Engineer: The target is a histidine phosphatase family protein from Chloroflexota.

Target sequence: MLKVKIKKDIFEHMLEELYLIRHAAPDRSIKTPYNIHPGPPLTSDGRQEALQTAVWLQDRGIEHLFASPFERTRETADIIVDWLAMPFTYINTLREGAPGETMDQIRARMAGLFAQLDNGLLRRVVLISHGAPIRALLQHTTQDRIDLSTHNYDSGNNTPTSGVWHGIRDVTSWSWELAFHPVRELV

Starting minibinder sequence: MKKLKFKGFPENLDPSNEDEVSDFIESVFEENPDLTDEEKEILKKFVLTHRNFFLDSLKQDGVSPDDPKAKAYIDFFARFLKELSK

The predicted pose of the binder on its target:
Amino acid sequence: MLKVKIKKDIFEHMLEELYLIRHAAPDRSIKTPYNIHPGPPLTSDGRQEALQTAVWLQDRGIEHLFASPFERTRETADIIVDWLAMPFTYINTLREGAPGETMDQIRARMAGLFAQLDNGLLRRVVLISHGAPIRALLQHTTQDRIDLSTHNYDSGNNTPTSGVWHGIRDVTSWSWELAFHPVRELV
Amino acid sequence: MKKLKFKGFPENLDPSNEDEVSDFIESVFEENPDLTDEEKEILKKFVLTHRNFFLDSLKQDGVSPDDPKAKAYIDFFARFLKELSK
């Protein structure tokens, strides 16, 4: 009796919400290659962007944060978790597209991460990553139905720096909104 | 207001060093006196999730969980979970 009921409840998807965050503005004057670890750090403006995102994330019931190990994503994560007073976990799956890595390969690793999270213990998760992995996850979770044509930042990125895609599980798919991006000018 | 003070595992922690492991675990309880059952469950969920992704990374890299360095981390996670279950 109990095992049958628990079995049915456990087989329901646990993951309810995802927050996909692109790293804040990196220092483009640094000669370090972008797509090879560690990559460039944030600018001071980037750190201010990350703080705005941290404030926006407050009190949303986030249970766990994961971050790419690149320097720009690490610094973004540090600012966010310092504000939220919670830890994060590095995972290589969230890394920038490597030289020679195809979009299909990026999608495969992001789909694997989604399946792992969905079979796990968490309902509300933050992923701090890069443009291509985020796009791959948006496309995977919507079976390529998401329309990203109106989202063009930094000459072709679908996510602005420090921007947040908020996803909520729907009956058969996921609904996504670009729910936050930092203000461009501070008064 | 957040009452749970836990910023994750130190980057430079040597999990094979018993004093470092003990000092870290003790520091968590010192910074969080009188943990409630709910707060313990939050910490346990974090450690279990972190361990599961650590194990997945070993698999992706072709590293055996019996590798001495990997085993030290696995044993460290288990010890922390045990202390959180008291």

Analyst: All structures and binding outcomes here are computed predictions, with no measurements behind them.

Engineer: Does S22→D make the starting design a weaker binder?

Analyst: No, a stronger one is predicted. Neither serine nor aspartate at this site in the binder's first helix keeps contact with the target, and binder D56 stops packing against target Q116, so the contacts don't explain the gain. This variant becomes the template, the best design so far, on which further mutations are made.

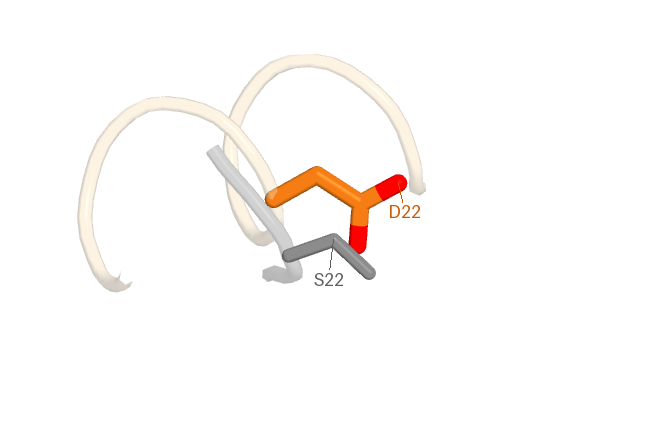
S22→D, with the old side chain gray and the new one orange; target residues, blue in close-ups, are too distant to appear. Each close-up shows one of several predicted models, with close polar atoms joined by dashes; the description keeps to bonds found in a majority of the models.

Engineer: Will T49→V/H50→N let the binder engage the target more strongly?

Analyst: Yes, far more strongly, by prediction. In the binder's second helix, T49 lay against target H64 and F66, whereas V49 meets H64 and L122. N50 keeps histidine's hydrogen bond and packing with target T89. The pose shifts: binder K7 gains a backbone hydrogen bond with target F88, and binder E11 and Q60 reach target Y90 and Q116, respectively. Valine may suit the greasy L122 better than threonine does, but neither mutation can be credited alone. Both enter the template.

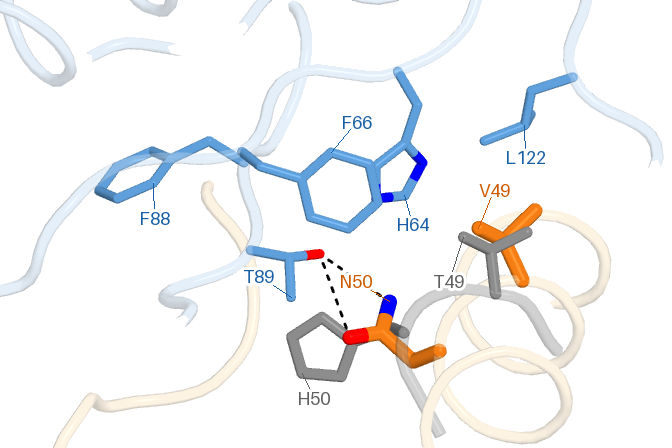
T49→V/H50→N beside target H64, F66, F88, T89 and L122.

Engineer: How does the E11→F/N12→K variant bind compared with the template?

Analyst: It is predicted to bind more weakly. In the binder's loop, E11 rested on target Y90, while F11 finds no lasting partner; position 12 has none either way. Binder K7 and F46 also lose their contacts with target F88. An aromatic ring evidently does not guarantee stacking on a nearby tyrosine.

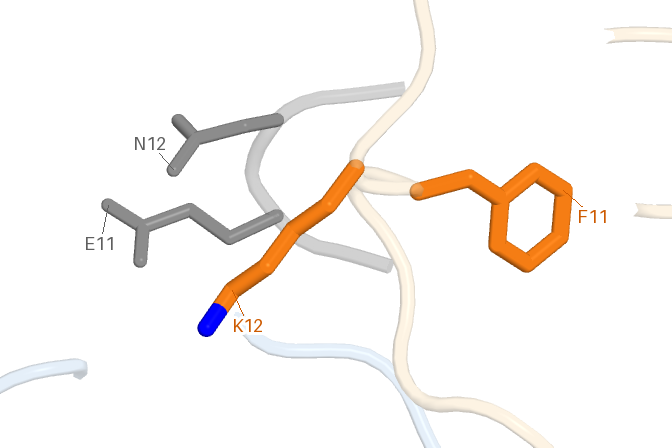
E11→F/N12→K, with the old binder laid onto the new pose and no target residue near enough to draw.

Engineer: Would K7→Q/F53→I hurt the binder's grip?

Analyst: Yes, predicted binding weakens greatly. In the loop, Q7 keeps the backbone bond to target F88 and touches V81, but loses lysine's salt bridge to D82. In the second helix, F53 covered target F66, I91, L113, Q116 and L117, while isoleucine reaches only F66. Lost charge pairing and lost hydrophobic coverage could both contribute.

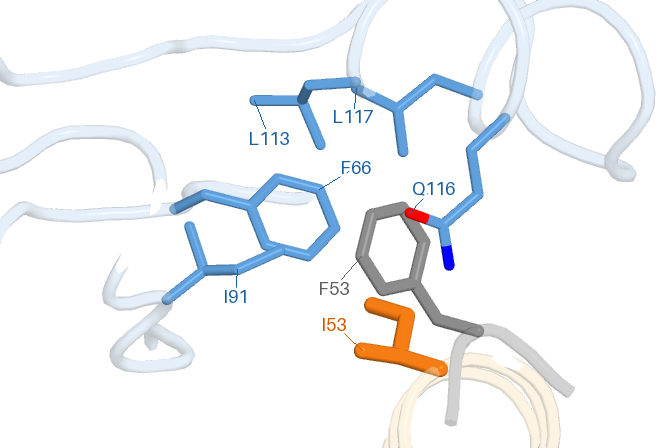
F53→I with target F66, I91, L113, Q116 and L117.

Engineer: Assume F46→Q is introduced. Is binding predicted to drop?

Analyst: Yes, sharply. From the second helix, F46 sits against target H64, P87 and F88. With glutamine, the binder cannot be placed reliably, so its new contacts are unknown. A flexible polar side chain probably cannot replace the ring as a hydrophobic anchor.

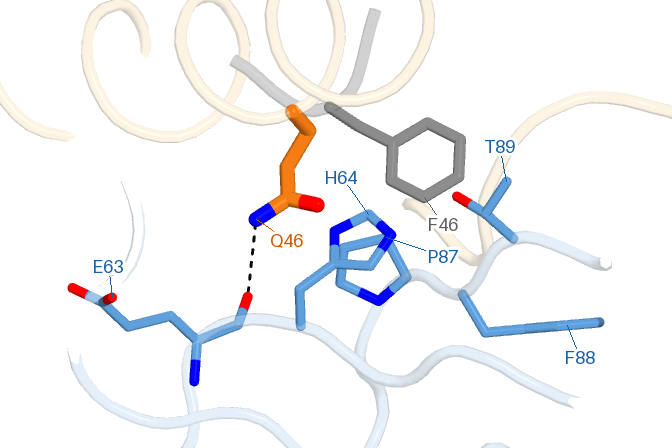
F46→Q with target E63, H64, P87, F88 and T89.

Engineer: Is the effect of D56→S on affinity positive, negative or null?

Analyst: Positive, in the prediction. Aspartate in the second helix only grazed target Q116, whereas serine packs against it and forms a hydrogen bond. Binder Q60 gains packing and a hydrogen bond at the backbone of target G112, and binder K7 adds a salt bridge to target D78. The small neutral hydroxyl may let the helix settle closer. S56 joins the template.

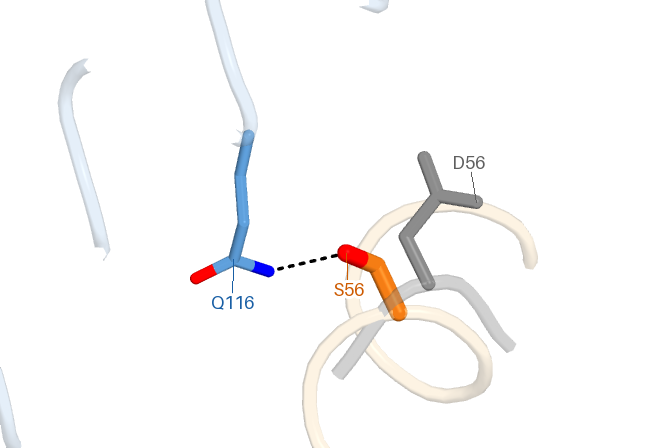
D56→S beside target Q116.

Engineer: Does K7→E/V49→T make this a weaker binder?

Analyst: Yes, a much weaker one is predicted. K7 paired with target D78 and D82, touched V81 and bonded to the F88 backbone. Glutamate gives that up and puts a negative charge near D82, which probably repels it. T49 keeps target H64 but trades L122 for F66. New salt bridges from binder E11 and K45 to target R74 and E63 do not compensate.

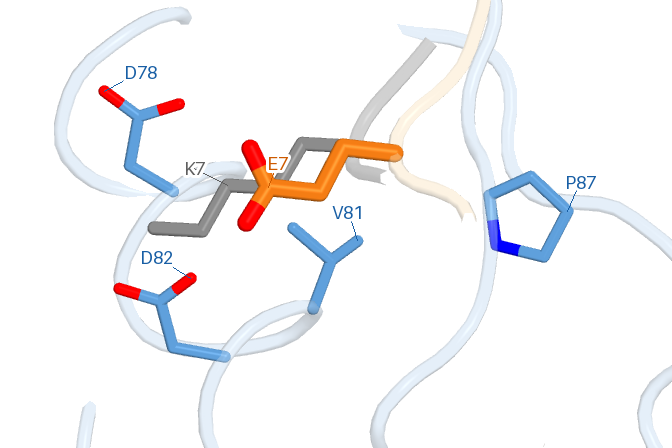
K7→E with target D78, V81, D82 and P87.

Engineer: Will K7→D alone let the binder engage more strongly?

Analyst: No, far less strongly, as modelled. Aspartate merely brushes target P87, losing both of lysine's salt bridges and its backbone bond. Binder E11 also leaves target Y90. This single mutation isolates position 7, and suggests that the acidic patch formed by target D78 and D82 favors a long, positive side chain.

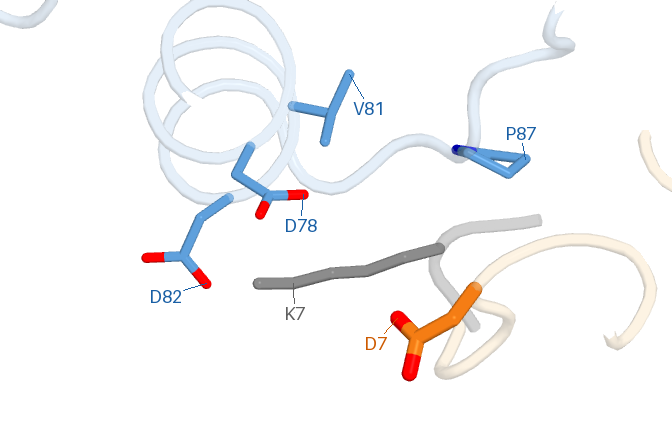
K7→D with target D78, V81, D82 and P87.

Engineer: How does the Q60→K variant compare with the template?

Analyst: Its predicted binding is weaker. Q60, in the second helix, lies against target G112 and Q116 and hydrogen-bonds to the G112 backbone. Lysine makes only glancing contact with G112, so the neutral amide appears to fit that backbone better.

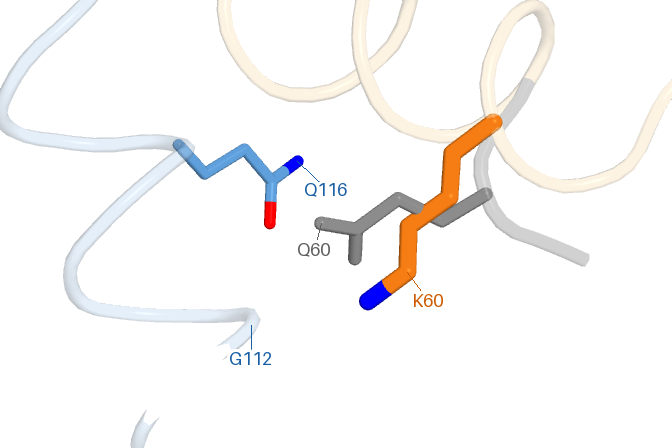
Q60→K beside target G112 and Q116.

Engineer: Would K7→I/N50→H hurt the binder's grip?

Analyst: Yes, it is expected to weaken greatly. I7 only skims target F88, without lysine's salt bridges or backbone bond. H50 still touches target T89 but lacks asparagine's hydrogen bond, and the pose shifts. Histidine made that bond in the starting design, so its loss may reflect the altered pose. The two effects cannot be separated here.

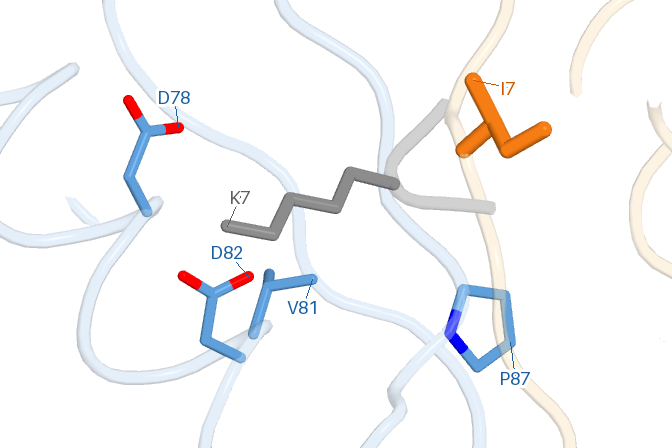
K7→I with target D78, V81, D82 and P87.

Engineer: Suppose F6→W is introduced. Is binding predicted to drop?

Analyst: Yes, steeply. Either ring at this loop position rests on target P87, so the local contact doesn't explain it. Elsewhere, binder K45 gains target E63 and L121, while binder S57 and Q60 lose their hydrogen bonds to target Q116 and G112. The bulkier ring may disturb how the second helix sits.

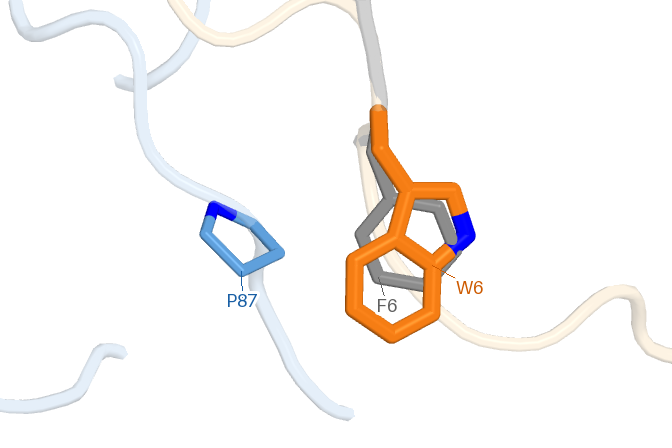
F6→W beside target P87.

Engineer: Is the effect of K3→W/F46→Y on affinity positive, negative or null?

Analyst: The computed effect is strongly negative. Loop position 3 has no stable contact before or after. Y46 keeps target P87 and hydrogen-bonds to the E63 backbone, but gives up packing with H64 and F88. The pose shifts, and binder K7, S57 and Q60 lose hydrogen bonds. Accommodating the hydroxyl may displace the ring, although W3 could also contribute.

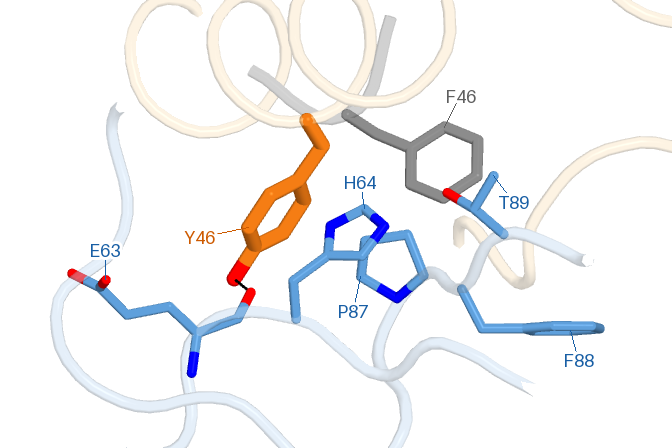
F46→Y with target E63, H64, P87, F88 and T89.

Engineer: Does S57→D make this a weaker binder?

Analyst: Yes, weaker by prediction. S57 hydrogen-bonds to target Q116 from the second helix, while aspartate holds no contact. Binder Q60 also lets go of target G112, and binder K7 of target D78. As at position 56, a small hydroxyl seems to suit Q116 better than a carboxylate.

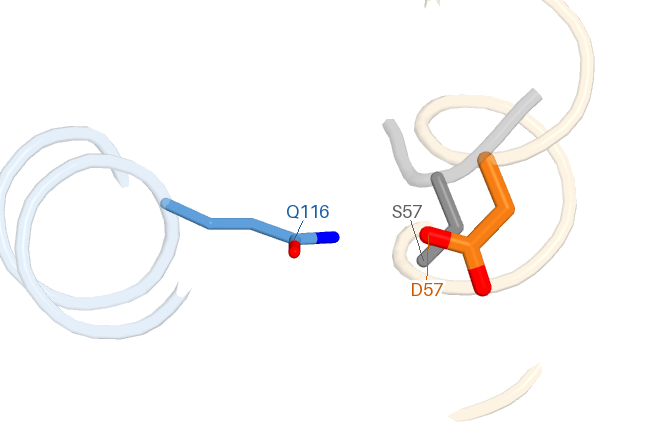
S57→D beside target Q116.

Engineer: Will F9→M let the binder engage more strongly?

Analyst: No, weaker engagement is predicted. F9 only brushes target F88 and Y90, and methionine makes no persistent contact. Binder K7 loses its bridge to target D78, and binder S57 and Q60 lose their hydrogen bonds. The ring may help shape the binder's loop, since its direct contacts explain little.

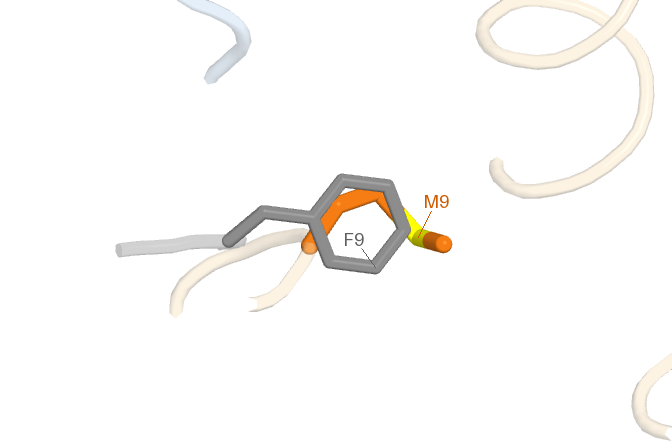
F9→M, with no target residue near enough to draw.

Engineer: How does the G8→Y/S56→N variant bind compared with the template?

Analyst: More weakly, as modelled. Where glycine scarcely met target P87 and F88, Y8 extends from the loop onto F88 and Y90. However, the pose shifts and binder E11 leaves Y90. N56 still touches target Q116 but lacks serine's hydrogen bond. The added packing apparently fails to offset these losses, though neither mutation is isolated.

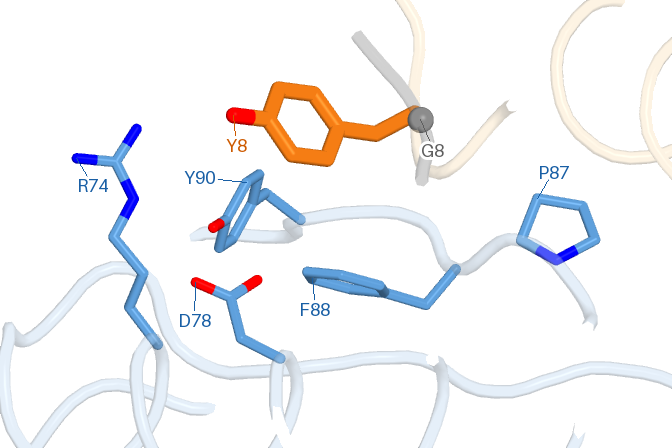
G8→Y with target R74, D78, P87, F88 and Y90.

Engineer: Would F46→W/F53→L hurt the binder's grip?

Analyst: Yes, a large loss is predicted. W46 retains target H64 and P87, exchanging packing on F88 for hydrogen bonds to its backbone and to T89. L53 touches target F66, I91 and Q116, but loses L113 and the backbone hydrogen bond to Q116. Binder K7 also loses its bond to target F88. Both sites may fit phenylalanine's shape better, but either could drive the result.

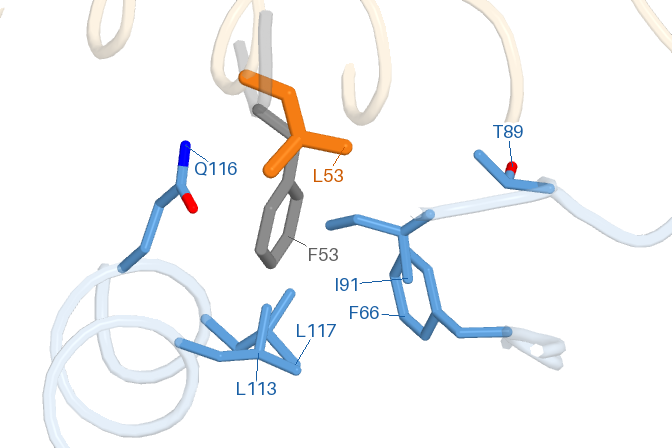
F53→L with target F66, T89, I91, L113, Q116 and L117.

Engineer: Assume F6→Y/V49→T is introduced. Is binding predicted to drop?

Analyst: Yes, by a wide margin. Y6 only grazes target M86 and P87, where phenylalanine sat on P87, and T49 again swaps target L122 for F66. The pose shifts, and binder K7 loses its links to target D78 and F88. Each mutation introduces a hydroxyl at a largely nonpolar contact, which may be costly at either site.

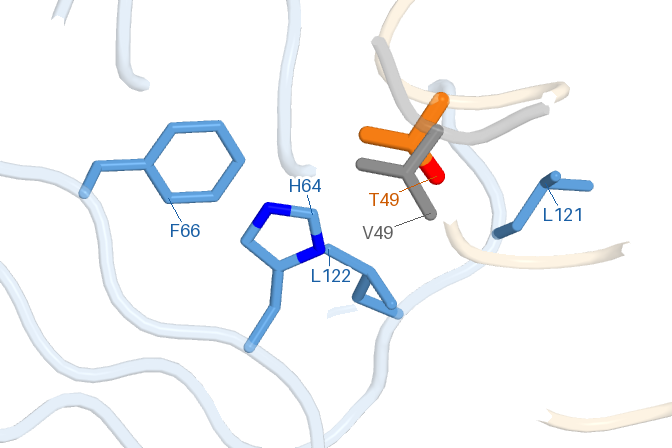
V49→T with target H64, F66, L121 and L122.

Engineer: Is the effect of Q60→T on affinity positive, negative or null?

Analyst: Negative, by prediction. Threonine keeps none of glutamine's contacts with target G112 and Q116, and binder S57 loses its bond to Q116. Threonine is probably too short. Since the longer lysine also fares worse, both reach and the amide seem to matter.

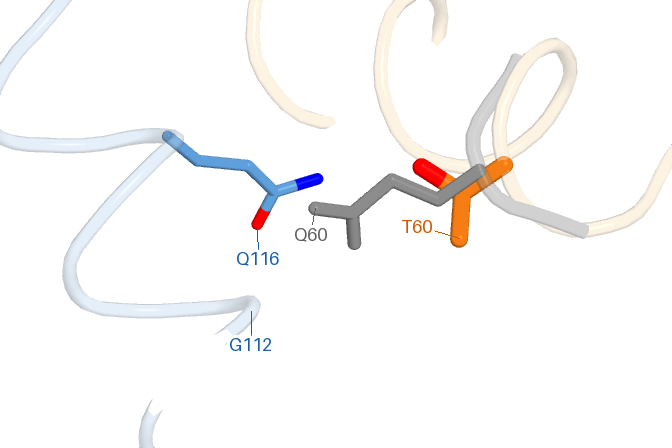
Q60→T beside target G112 and Q116.

Engineer: Which design comes out best overall?

Analyst: The template carrying S22→D/T49→V/H50→N/D56→S. It is predicted to bind far better than the starting design, with a confidently modelled interface.

Final sequence: MKKLKFKGFPENLDPSNEDEVDDFIESVFEENPDLTDEEKEILKKFVLVNRNFFLSSLKQDGVSPDDPKAKAYIDFFARFLKELSK

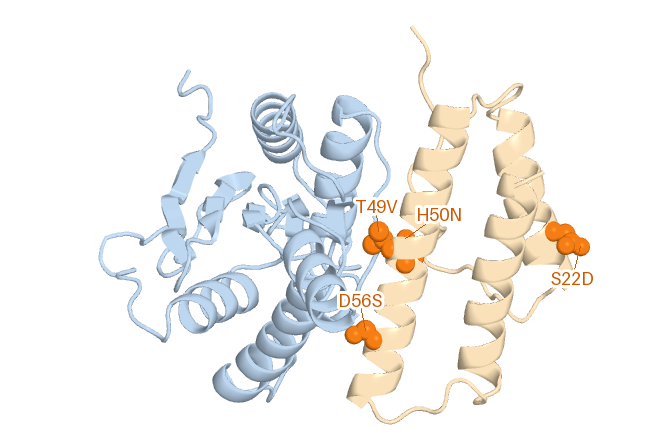
The final complex, with the target pale blue, the binder pale orange and the side chains of S22→D/T49→V/H50→N/D56→S as orange spheres.

Engineer: What does this target want from a binder?

Analyst: The predictions favor a hydrophobic center on the binder's second helix: F46 against target H64, P87 and F88, V49 against H64 and L122, and F53 against F66, L113 and Q116. Neutral polar side chains complete that face, with binder N50 bonding to target T89, the small S56 and S57 to Q116, and the longer Q60 to the G112 backbone. In the binder's loop, they favor F6 on target P87, E11 by target H37 and Y90, and a positive K7 that pairs with target D78 and D82 while its backbone bonds to F88.

They argue against acidic residues at binder positions 7, 56 and 57, lysine or threonine at 60, and replacing the phenylalanines at 6, 9 and 46. The preferences at 11, 49, 50 and 53 are less certain, as they come only from paired mutations. Finally, avoid trading established contacts for a new one: the salt bridge from binder K45 to target E63 appears in many variants predicted to bind worse.